# Recognizing a mixed surface on a bacterial nucleoid DNA-binding protein

A surface that mixes hydrocarbon with charge makes competing demands on a partner. Nonpolar side chains must be covered without being crowded, while polar groups that lose their water need something in its place. The site studied here, on a bacterial nucleoid DNA-binding protein, posed this problem across helices, strands and loops, where leucines and phenylalanines lay among arginines and lysines.

Target sequence: MNRTQLIDAVAERAELSKSHAAKYVNAILGVMADNLCEGDYEIAIPDFGRFSVKHVAERQGVNPATGEKITIEARDKVVFKASDNLSIFSRKHV

The starting binder was a miniprotein of 75 residues arranged in three helices.

Starting sequence: SSEEADRRFAEALADAMRRLEDAESKGEQRRAIRRFLRVLARARETATPREREEIDRMTVMLALHEGLLDELDNQ

Structure prediction before any mutation:
Amino acid sequence: MNRTQLIDAVAERAELSKSHAAKYVNAILGVMADNLCEGDYEIAIPDFGRFSVKHVAERQGVNPATGEKITIEARDKVVFKASDNLSIFSRKHV
Amino acid sequence: SSEEADRRFAEALADAMRRLEDAESKGEQRRAIRRFLRVLARARETATPREREEIDRMTVMLALHEGLLDELDNQ
């Protein structure tokens, strides 16, 4: 499921037009992004998983086209961690 | 055999999750997300009702993850 498919599913489930569902999905993503960048840096969904931000430190890299050493700037990375309780990761044969 | 198929089911999902966790650049993360979505779609074909629910929720989370990458690009 991609973003467009998510919007369609929300529209169906909530009985909204696609246009209204898109507004709400986009608003949710904006709030999540703002909170991850400026707020608690974490969004937890019980029994499912958690989004968080990992600070990736500045490091030295190489331009693959030229071989030149470059500085790779520090940045924030969005990380998702799935709950260990999901049965799809531990399927058992019966 | 069914036992081998069950093992491959769980291993494919775990590997896809690991690849996403290990991805560093946004490009790597997008590729890992799209790979994971393909693995989930295949796994859904043989999923139990409970597994299907978990797959569908994971699919939603990956769609949100990709959307967050796009949203952060606009900031």

All structures and outcomes described here were computed predictions, and binding was never measured. Each design was made by mutating the working design, the best binder up to that point, and was compared with it.

## The target's helical face and basic strands

The first design carried Leu68→Ile in the binder's third helix, where leucine lay against target Leu29, Met32, Ala33, Leu36 and Phe51. The mutation likely left complex formation unaffected in the model and was not kept. Isoleucine lost Leu29 but held the rest of the patch, which suggested that either isomer could supply the necessary hydrocarbon.

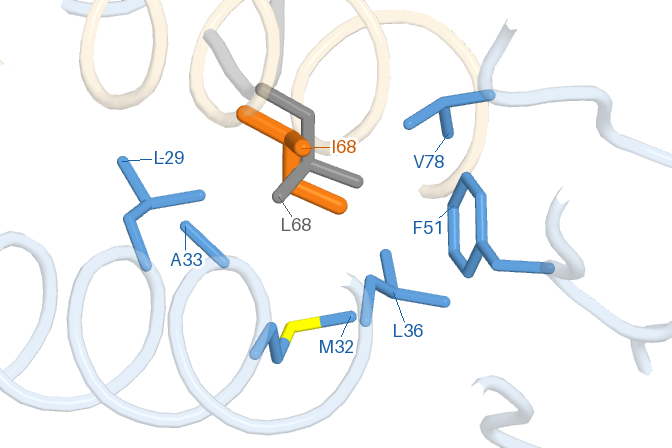
Leu68→Ile is shown with the old side chain in gray, the new one in orange, and target Leu29, Met32, Ala33, Leu36 and Phe51 in blue. Each close-up shows one of several predicted models, with close polar atoms joined by dashes; the text goes by what most predictions agree on, which may be fewer bonds.

The next design paired Met17→Gln in the first helix with Glu24→Asp in the following loop. The methionine had touched target Phe80 and Phe89, and the glutamate's backbone had hydrogen-bonded to target Arg75. The prediction was essentially no change in binding, and neither mutation was retained. Gln17 only grazed the target, while Asp24 kept the backbone bond and added a salt bridge to target Lys77. A loss and a gain may have cancelled, or both may have mattered little.

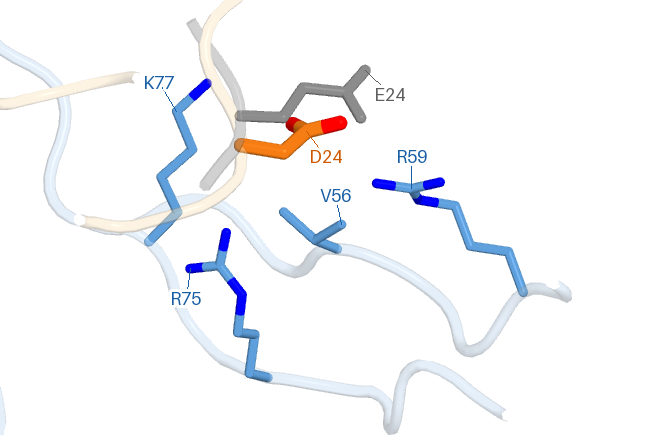
Glu24→Asp is shown near target Val56, Arg59, Arg75 and Lys77.

Leu37→Ala and Leu68→Lys altered a second-helix residue that touched target Met1 and the leucine on the patch around target Met32. Compared with the working design, the pair produced looser predicted binding and was dropped. The binder could not be placed reliably. A charge on a nonpolar patch was a plausible cause, although shortening residue 37 could also have contributed.

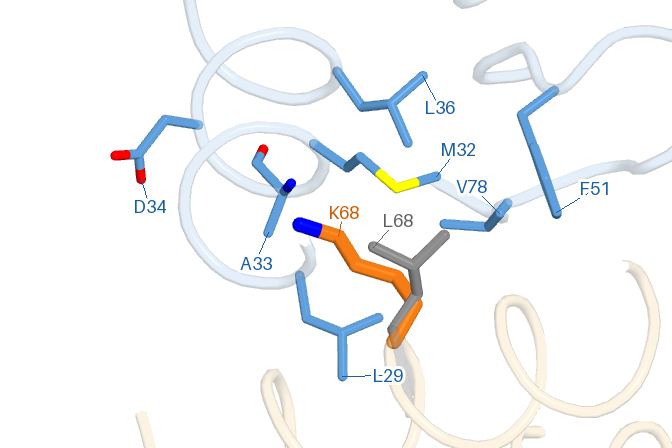
Leu68→Lys is laid onto the earlier design's pose beside target Leu29, Met32, Leu36 and Phe51.

Ser25→Tyr enlarged a loop residue that only brushed target Arg75. Complex formation was predicted to be about as favorable as before, and serine stayed. Tyrosine made equally little contact, so its ring apparently found nothing useful to cover.

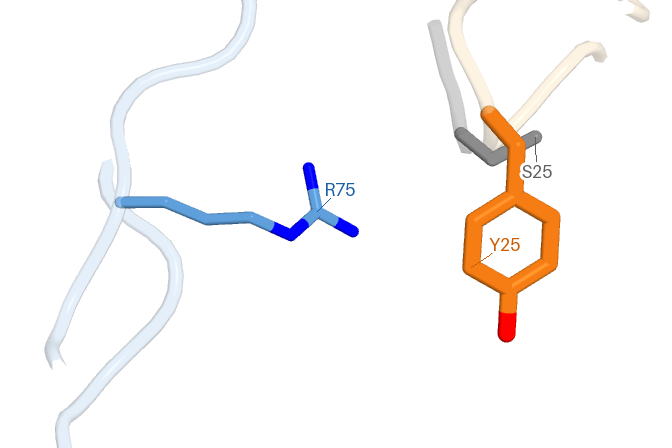
Ser25→Tyr is shown beside target Arg75.

## The target's amino terminus

Leu37→Gln changed the second-helix side chain that rested on target Met1. The result was a better predicted binder, which became the working design. Glutamine still lay against Met1 and now hydrogen-bonded to its backbone, while binder Phe36 gained contact with target Phe89. The amide probably helped by satisfying a main-chain polar group that leucine could only cover.

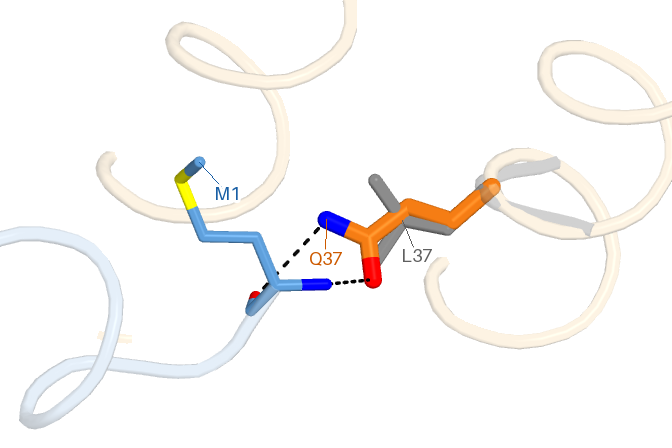
Leu37→Gln is shown beside target Met1.

## Around target Ile88 and the neighboring phenylalanines

Ile55→Tyr and Met58→Glu were made together in the third helix. Isoleucine had touched target Ile88, and methionine had lain among target Phe48, Phe80 and Phe89. Relative to the working design, the pair produced far looser predicted binding and was discarded. No dependable structure emerged. Burying a carboxylate among aromatic rings would be costly, but the larger tyrosine may also have fitted poorly.

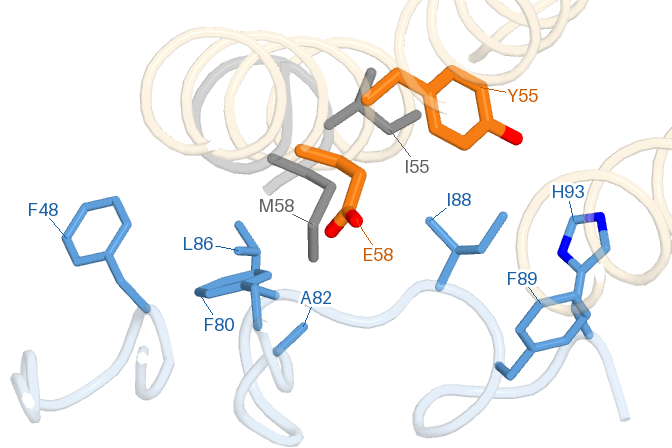
Met58→Glu and Ile55→Tyr are shown with target Phe48, Phe80, Ile88 and Phe89.

Ser25→Glu changed the loop residue near target Arg75, while Glu51→Pro replaced a third-helix residue that touched target Ile88 and formed a salt bridge with target Arg91. By the prediction, the pair likely disfavored complex formation, and it was not kept. The binding geometry was uncertain. Proline could neither form that salt bridge nor donate a helical hydrogen bond, making it a reasonable suspect, though its effect was not isolated.

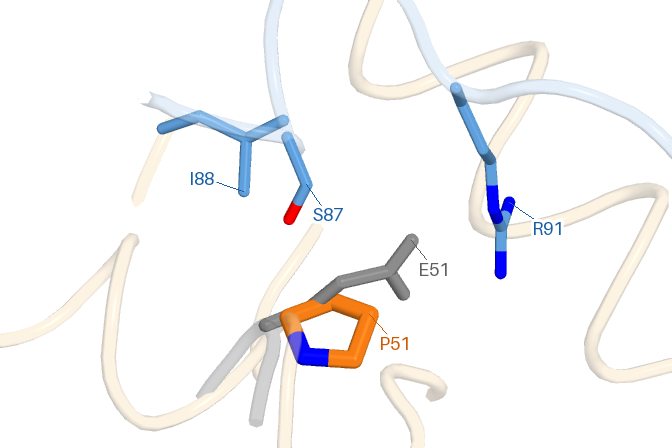
Glu51→Pro is laid onto the earlier design's pose near target Ser87, Ile88 and Arg91.

Ile55→Leu and Leu68→Arg changed the contacts with target Ile88 and the patch around target Met32, respectively. The model indicated a much worse binder, which was set aside. No trustworthy arrangement was found. As with lysine earlier, a positive charge at binder position 68 may have been hard to accommodate, although altered branching at position 55 could have shared the blame.

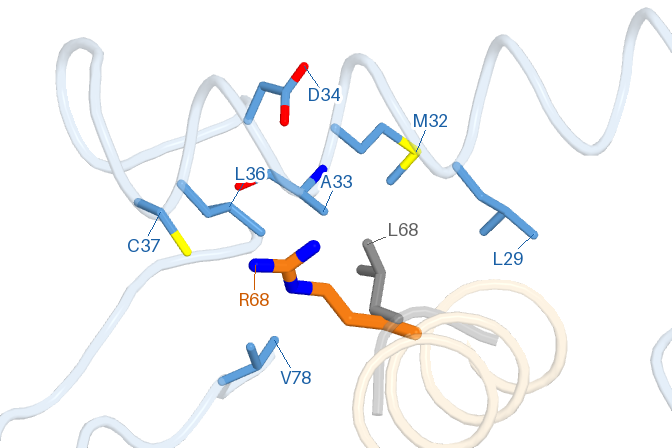
Leu68→Arg is laid onto the earlier design's pose beside target Leu29, Met32, Ala33 and Leu36.

Ile55→Trp, made alone, again replaced the side chain touching target Ile88. It produced looser predicted binding than the working design, so isoleucine remained. The new contacts could not be assigned with confidence, but the indole was perhaps too bulky for this position.

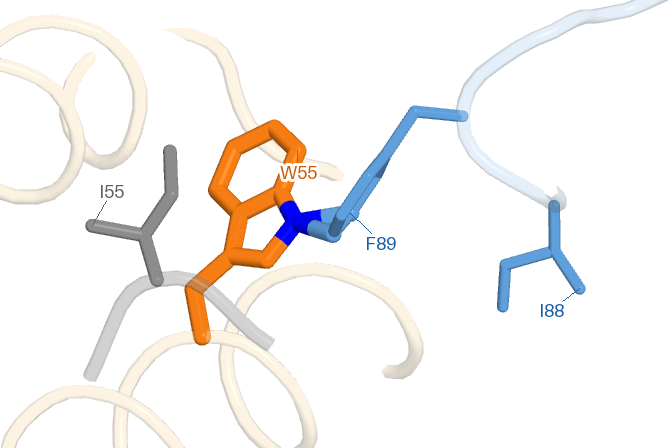
Ile55→Trp is shown with target Ile88 and Phe89.

Met58→Trp replaced the flexible chain among target Phe48, Phe80 and Phe89. The mutation was predicted to disfavor complex formation and was dropped. Tryptophan touched target Phe80, Ala82 and Leu86 but lost Phe48 and Phe89, and binder Asp6, Phe9 and Met17 also gave up contacts. The large, rigid ring may have disturbed the seating of the first helix.

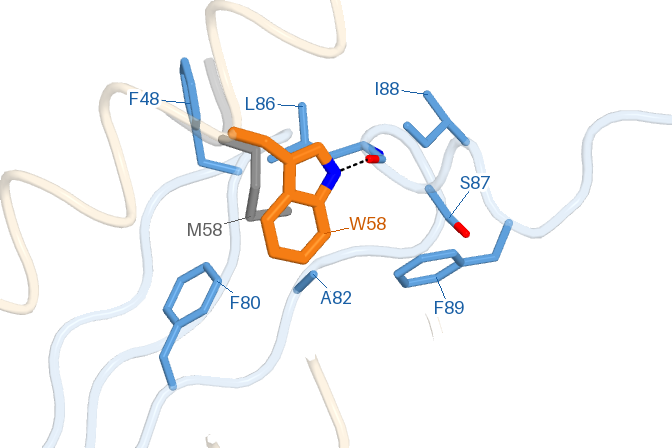
Met58→Trp is shown among target Phe48, Phe80, Ala82, Leu86 and Phe89.

Met58→Leu, at the same aromatic cluster, was combined with Leu64→Met, where the third helix touched target Leu6 and Leu29. This gave a better predicted binder, and both mutations were carried forward. Leu58 retained target Phe48 and Phe80, while Met64 kept its predecessor's partners and also reached target Met32. Elsewhere, binder Glu21 gained a salt bridge to target Lys81 and binder Gln29 a hydrogen bond to the backbone of target Val78, although contact with target Phe89 diminished. The helix may have settled more favorably, but neither mutation could be credited separately.

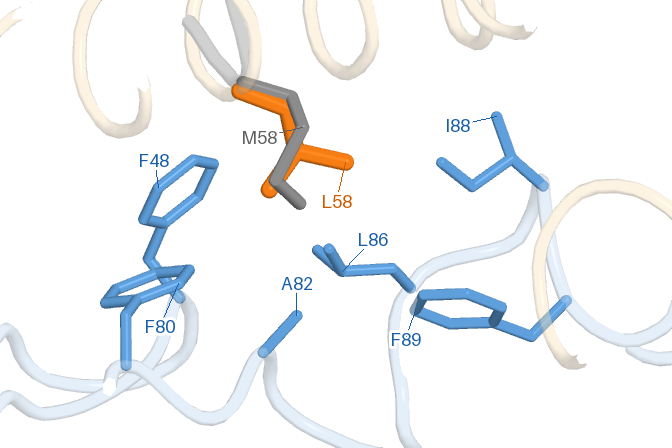
Met58→Leu is shown among target Phe48, Phe80, Leu86 and Phe89.

## The rim of the interface

Glu3→Gln and Ser25→Trp changed a first-helix residue that then had no consistent target contact and the loop residue that skimmed target Arg75. Against the working design, they produced far looser predicted binding and were discarded. The complex could not be modelled reliably, and the sparse original contacts did not explain so large a loss.

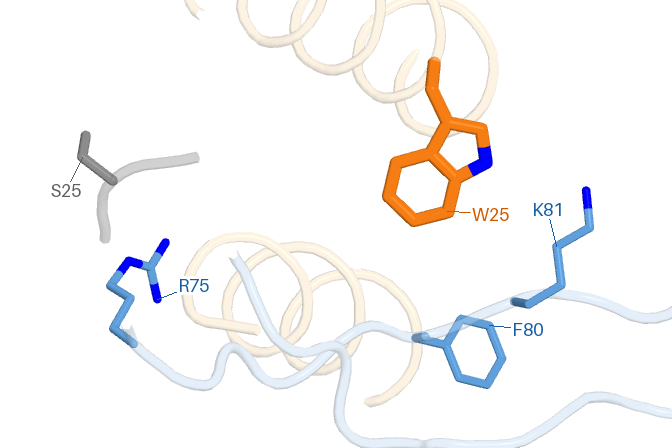
Ser25→Trp is laid onto the earlier design's pose with target Arg75, Phe80 and Lys81.

## The nonpolar surface spanning the target's helices and strands

Met64→Phe put a ring where methionine had touched target Leu6, Leu29 and Met32. In the model it strongly disfavored complex formation, and methionine was retained. Phenylalanine kept those partners and added target Ile28, but binder Gln29 lost its bond to target Val78, and binder Asp6 no longer packed against target Arg91. Other contacts were gained, so the cause was unclear. A rigid ring may have strained a fit that a flexible chain allowed.

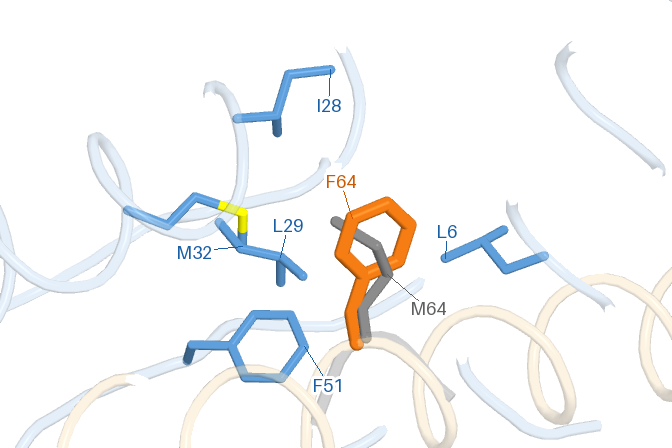
Met64→Phe is shown among target Leu6, Ile28, Leu29, Met32 and Phe51.

His65→Phe was paired with Leu68→Ile in the third helix. Histidine had touched target Phe51, Val78 and Val79 and hydrogen-bonded to the Val78 backbone, while leucine still covered the patch around target Met32. The prediction was a better binder, and both mutations entered the working design. Phe65 gave up the hydrogen bond but kept the packing and added target Phe80, while Ile68 again lost target Leu29. Since Leu68→Ile alone had been neutral in the starting binder, Phe65 was the likelier source of the gain, perhaps because a nonpolar ring better matched these strand residues.

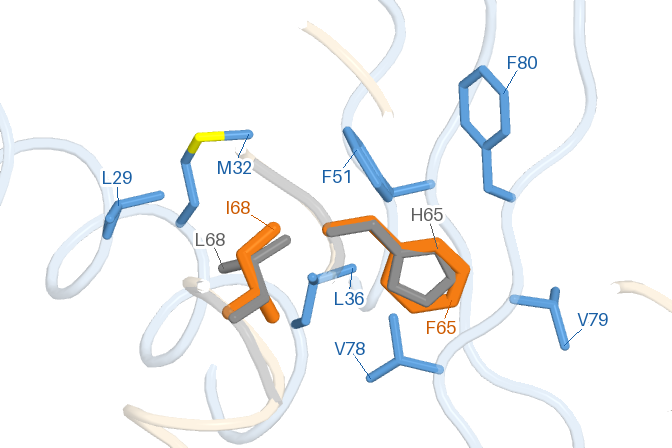
His65→Phe and Leu68→Ile are shown with target Met32, Leu36, Phe51, Val78, Val79 and Phe80.

Met61→Ile changed a third-helix residue lying against target Ile45, Phe48, Gly49, Phe51 and Phe80. Compared with the working design, it produced tighter predicted binding and was adopted. Isoleucine kept all those partners except Gly49. Binder Glu54 gained contact with target Phe48, and the salt bridge from binder Glu21 to target Lys81, lost in the previous step, returned. A compact, branched side chain may have filled the hollow with less sacrifice of conformational freedom.

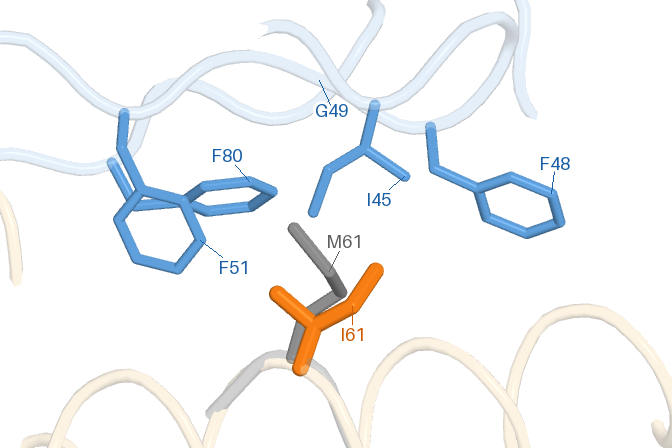
Met61→Ile is shown among target Ile45, Phe48, Gly49, Phe51 and Phe80.

## The target's flanking arginines

Glu24→Asp, now alone, shortened a loop residue that formed a salt bridge with target Arg59 and a backbone hydrogen bond to target Arg75. It likely left modelled complex formation unaffected and was not kept. Aspartate preserved both interactions and added a salt bridge to Arg75. The extra ion pair may have been worth little in competition with water.

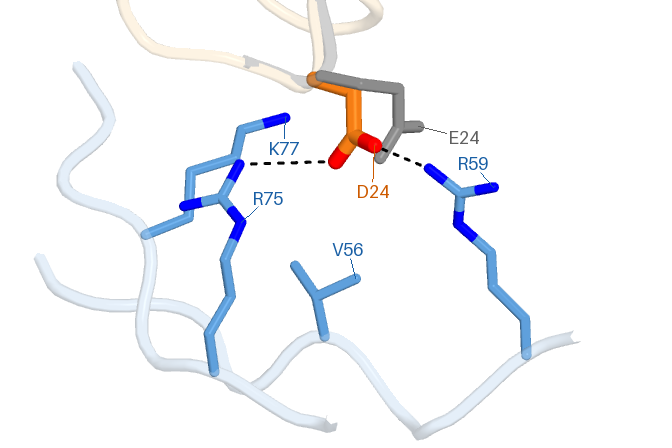
Glu24→Asp is shown with target Arg59, Arg75 and Lys77.

Asp6→Leu in the first helix was combined with Glu71→Asp in the third. Asp6 had packed and formed a salt bridge with target Arg91, while Glu71 had paired with target Arg3 and touched target Leu29 and Gly30. The outcome was a worse predicted binder, and the working design stood. Leu6 made no consistent contact, and binder Phe9 also lost Arg91. Asp71 kept its salt bridge but exchanged its packing for a hydrogen bond to the Gly30 backbone. A weaker hold on Arg91 was a plausible cause, though either mutation could have contributed.

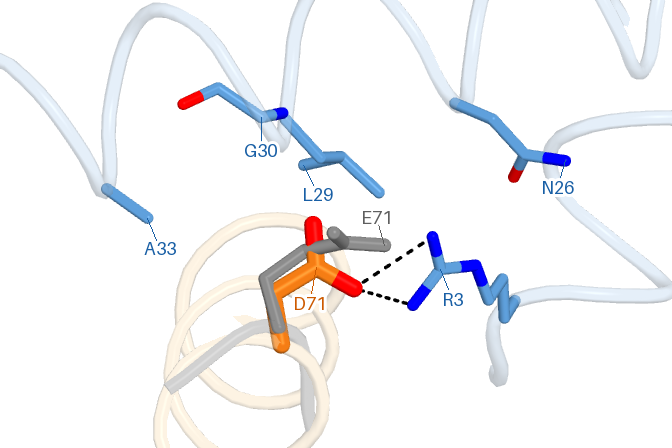
Glu71→Asp is shown near target Arg3, Asn26, Leu29 and Gly30.

## The interface as a whole

The best design overall was the one obtained with Met61→Ile, which also carried Leu37→Gln, Met58→Leu, Leu64→Met, His65→Phe and Leu68→Ile. It was predicted to be a far better binder than the starting design, and its interface was modelled with confidence.

Final sequence: SSEEADRRFAEALADAMRRLEDAESKGEQRRAIRRFQRVLARARETATPREREEIDRLTVILAMFEGILDELDNQ

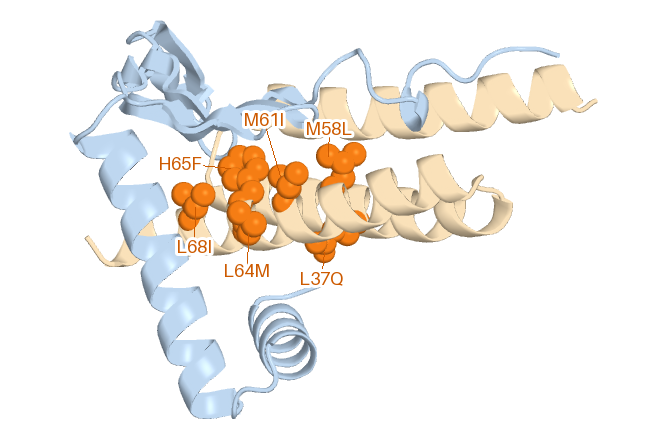
The whole final complex is shown with the target in pale blue, the binder in pale orange, and the side chains that differ from the start as orange spheres.

The predictions favored a binder whose third helix presented a closely fitted nonpolar face. Binder Ile55 met target Ile88, binder Leu58 and Ile61 covered the region around target Phe80, and binder Met64 and Ile68 covered the patch around target Met32. Medium-sized, nonaromatic side chains suited these positions, with leucine and isoleucine about equal at 68. An aromatic ring was favored at binder position 65, against the target's strands.

Around this core, the favored binder offered polar partners: Gln37 for the backbone of target Met1, Asp6 and Glu51 for target Arg91, and Glu71 for target Arg3. Of these, only the glutamine's benefit was isolated, and an extra salt bridge from binder position 24 brought no predicted gain.

The predictions argued against tryptophan at binder positions 55 and 58 and phenylalanine at 64. Less certainly, because the mutations came in pairs, they also argued against charge at 58 or 68, proline at 51 and removal of the acid at 6. Within the nonpolar core, they favored a matching shape over added bulk.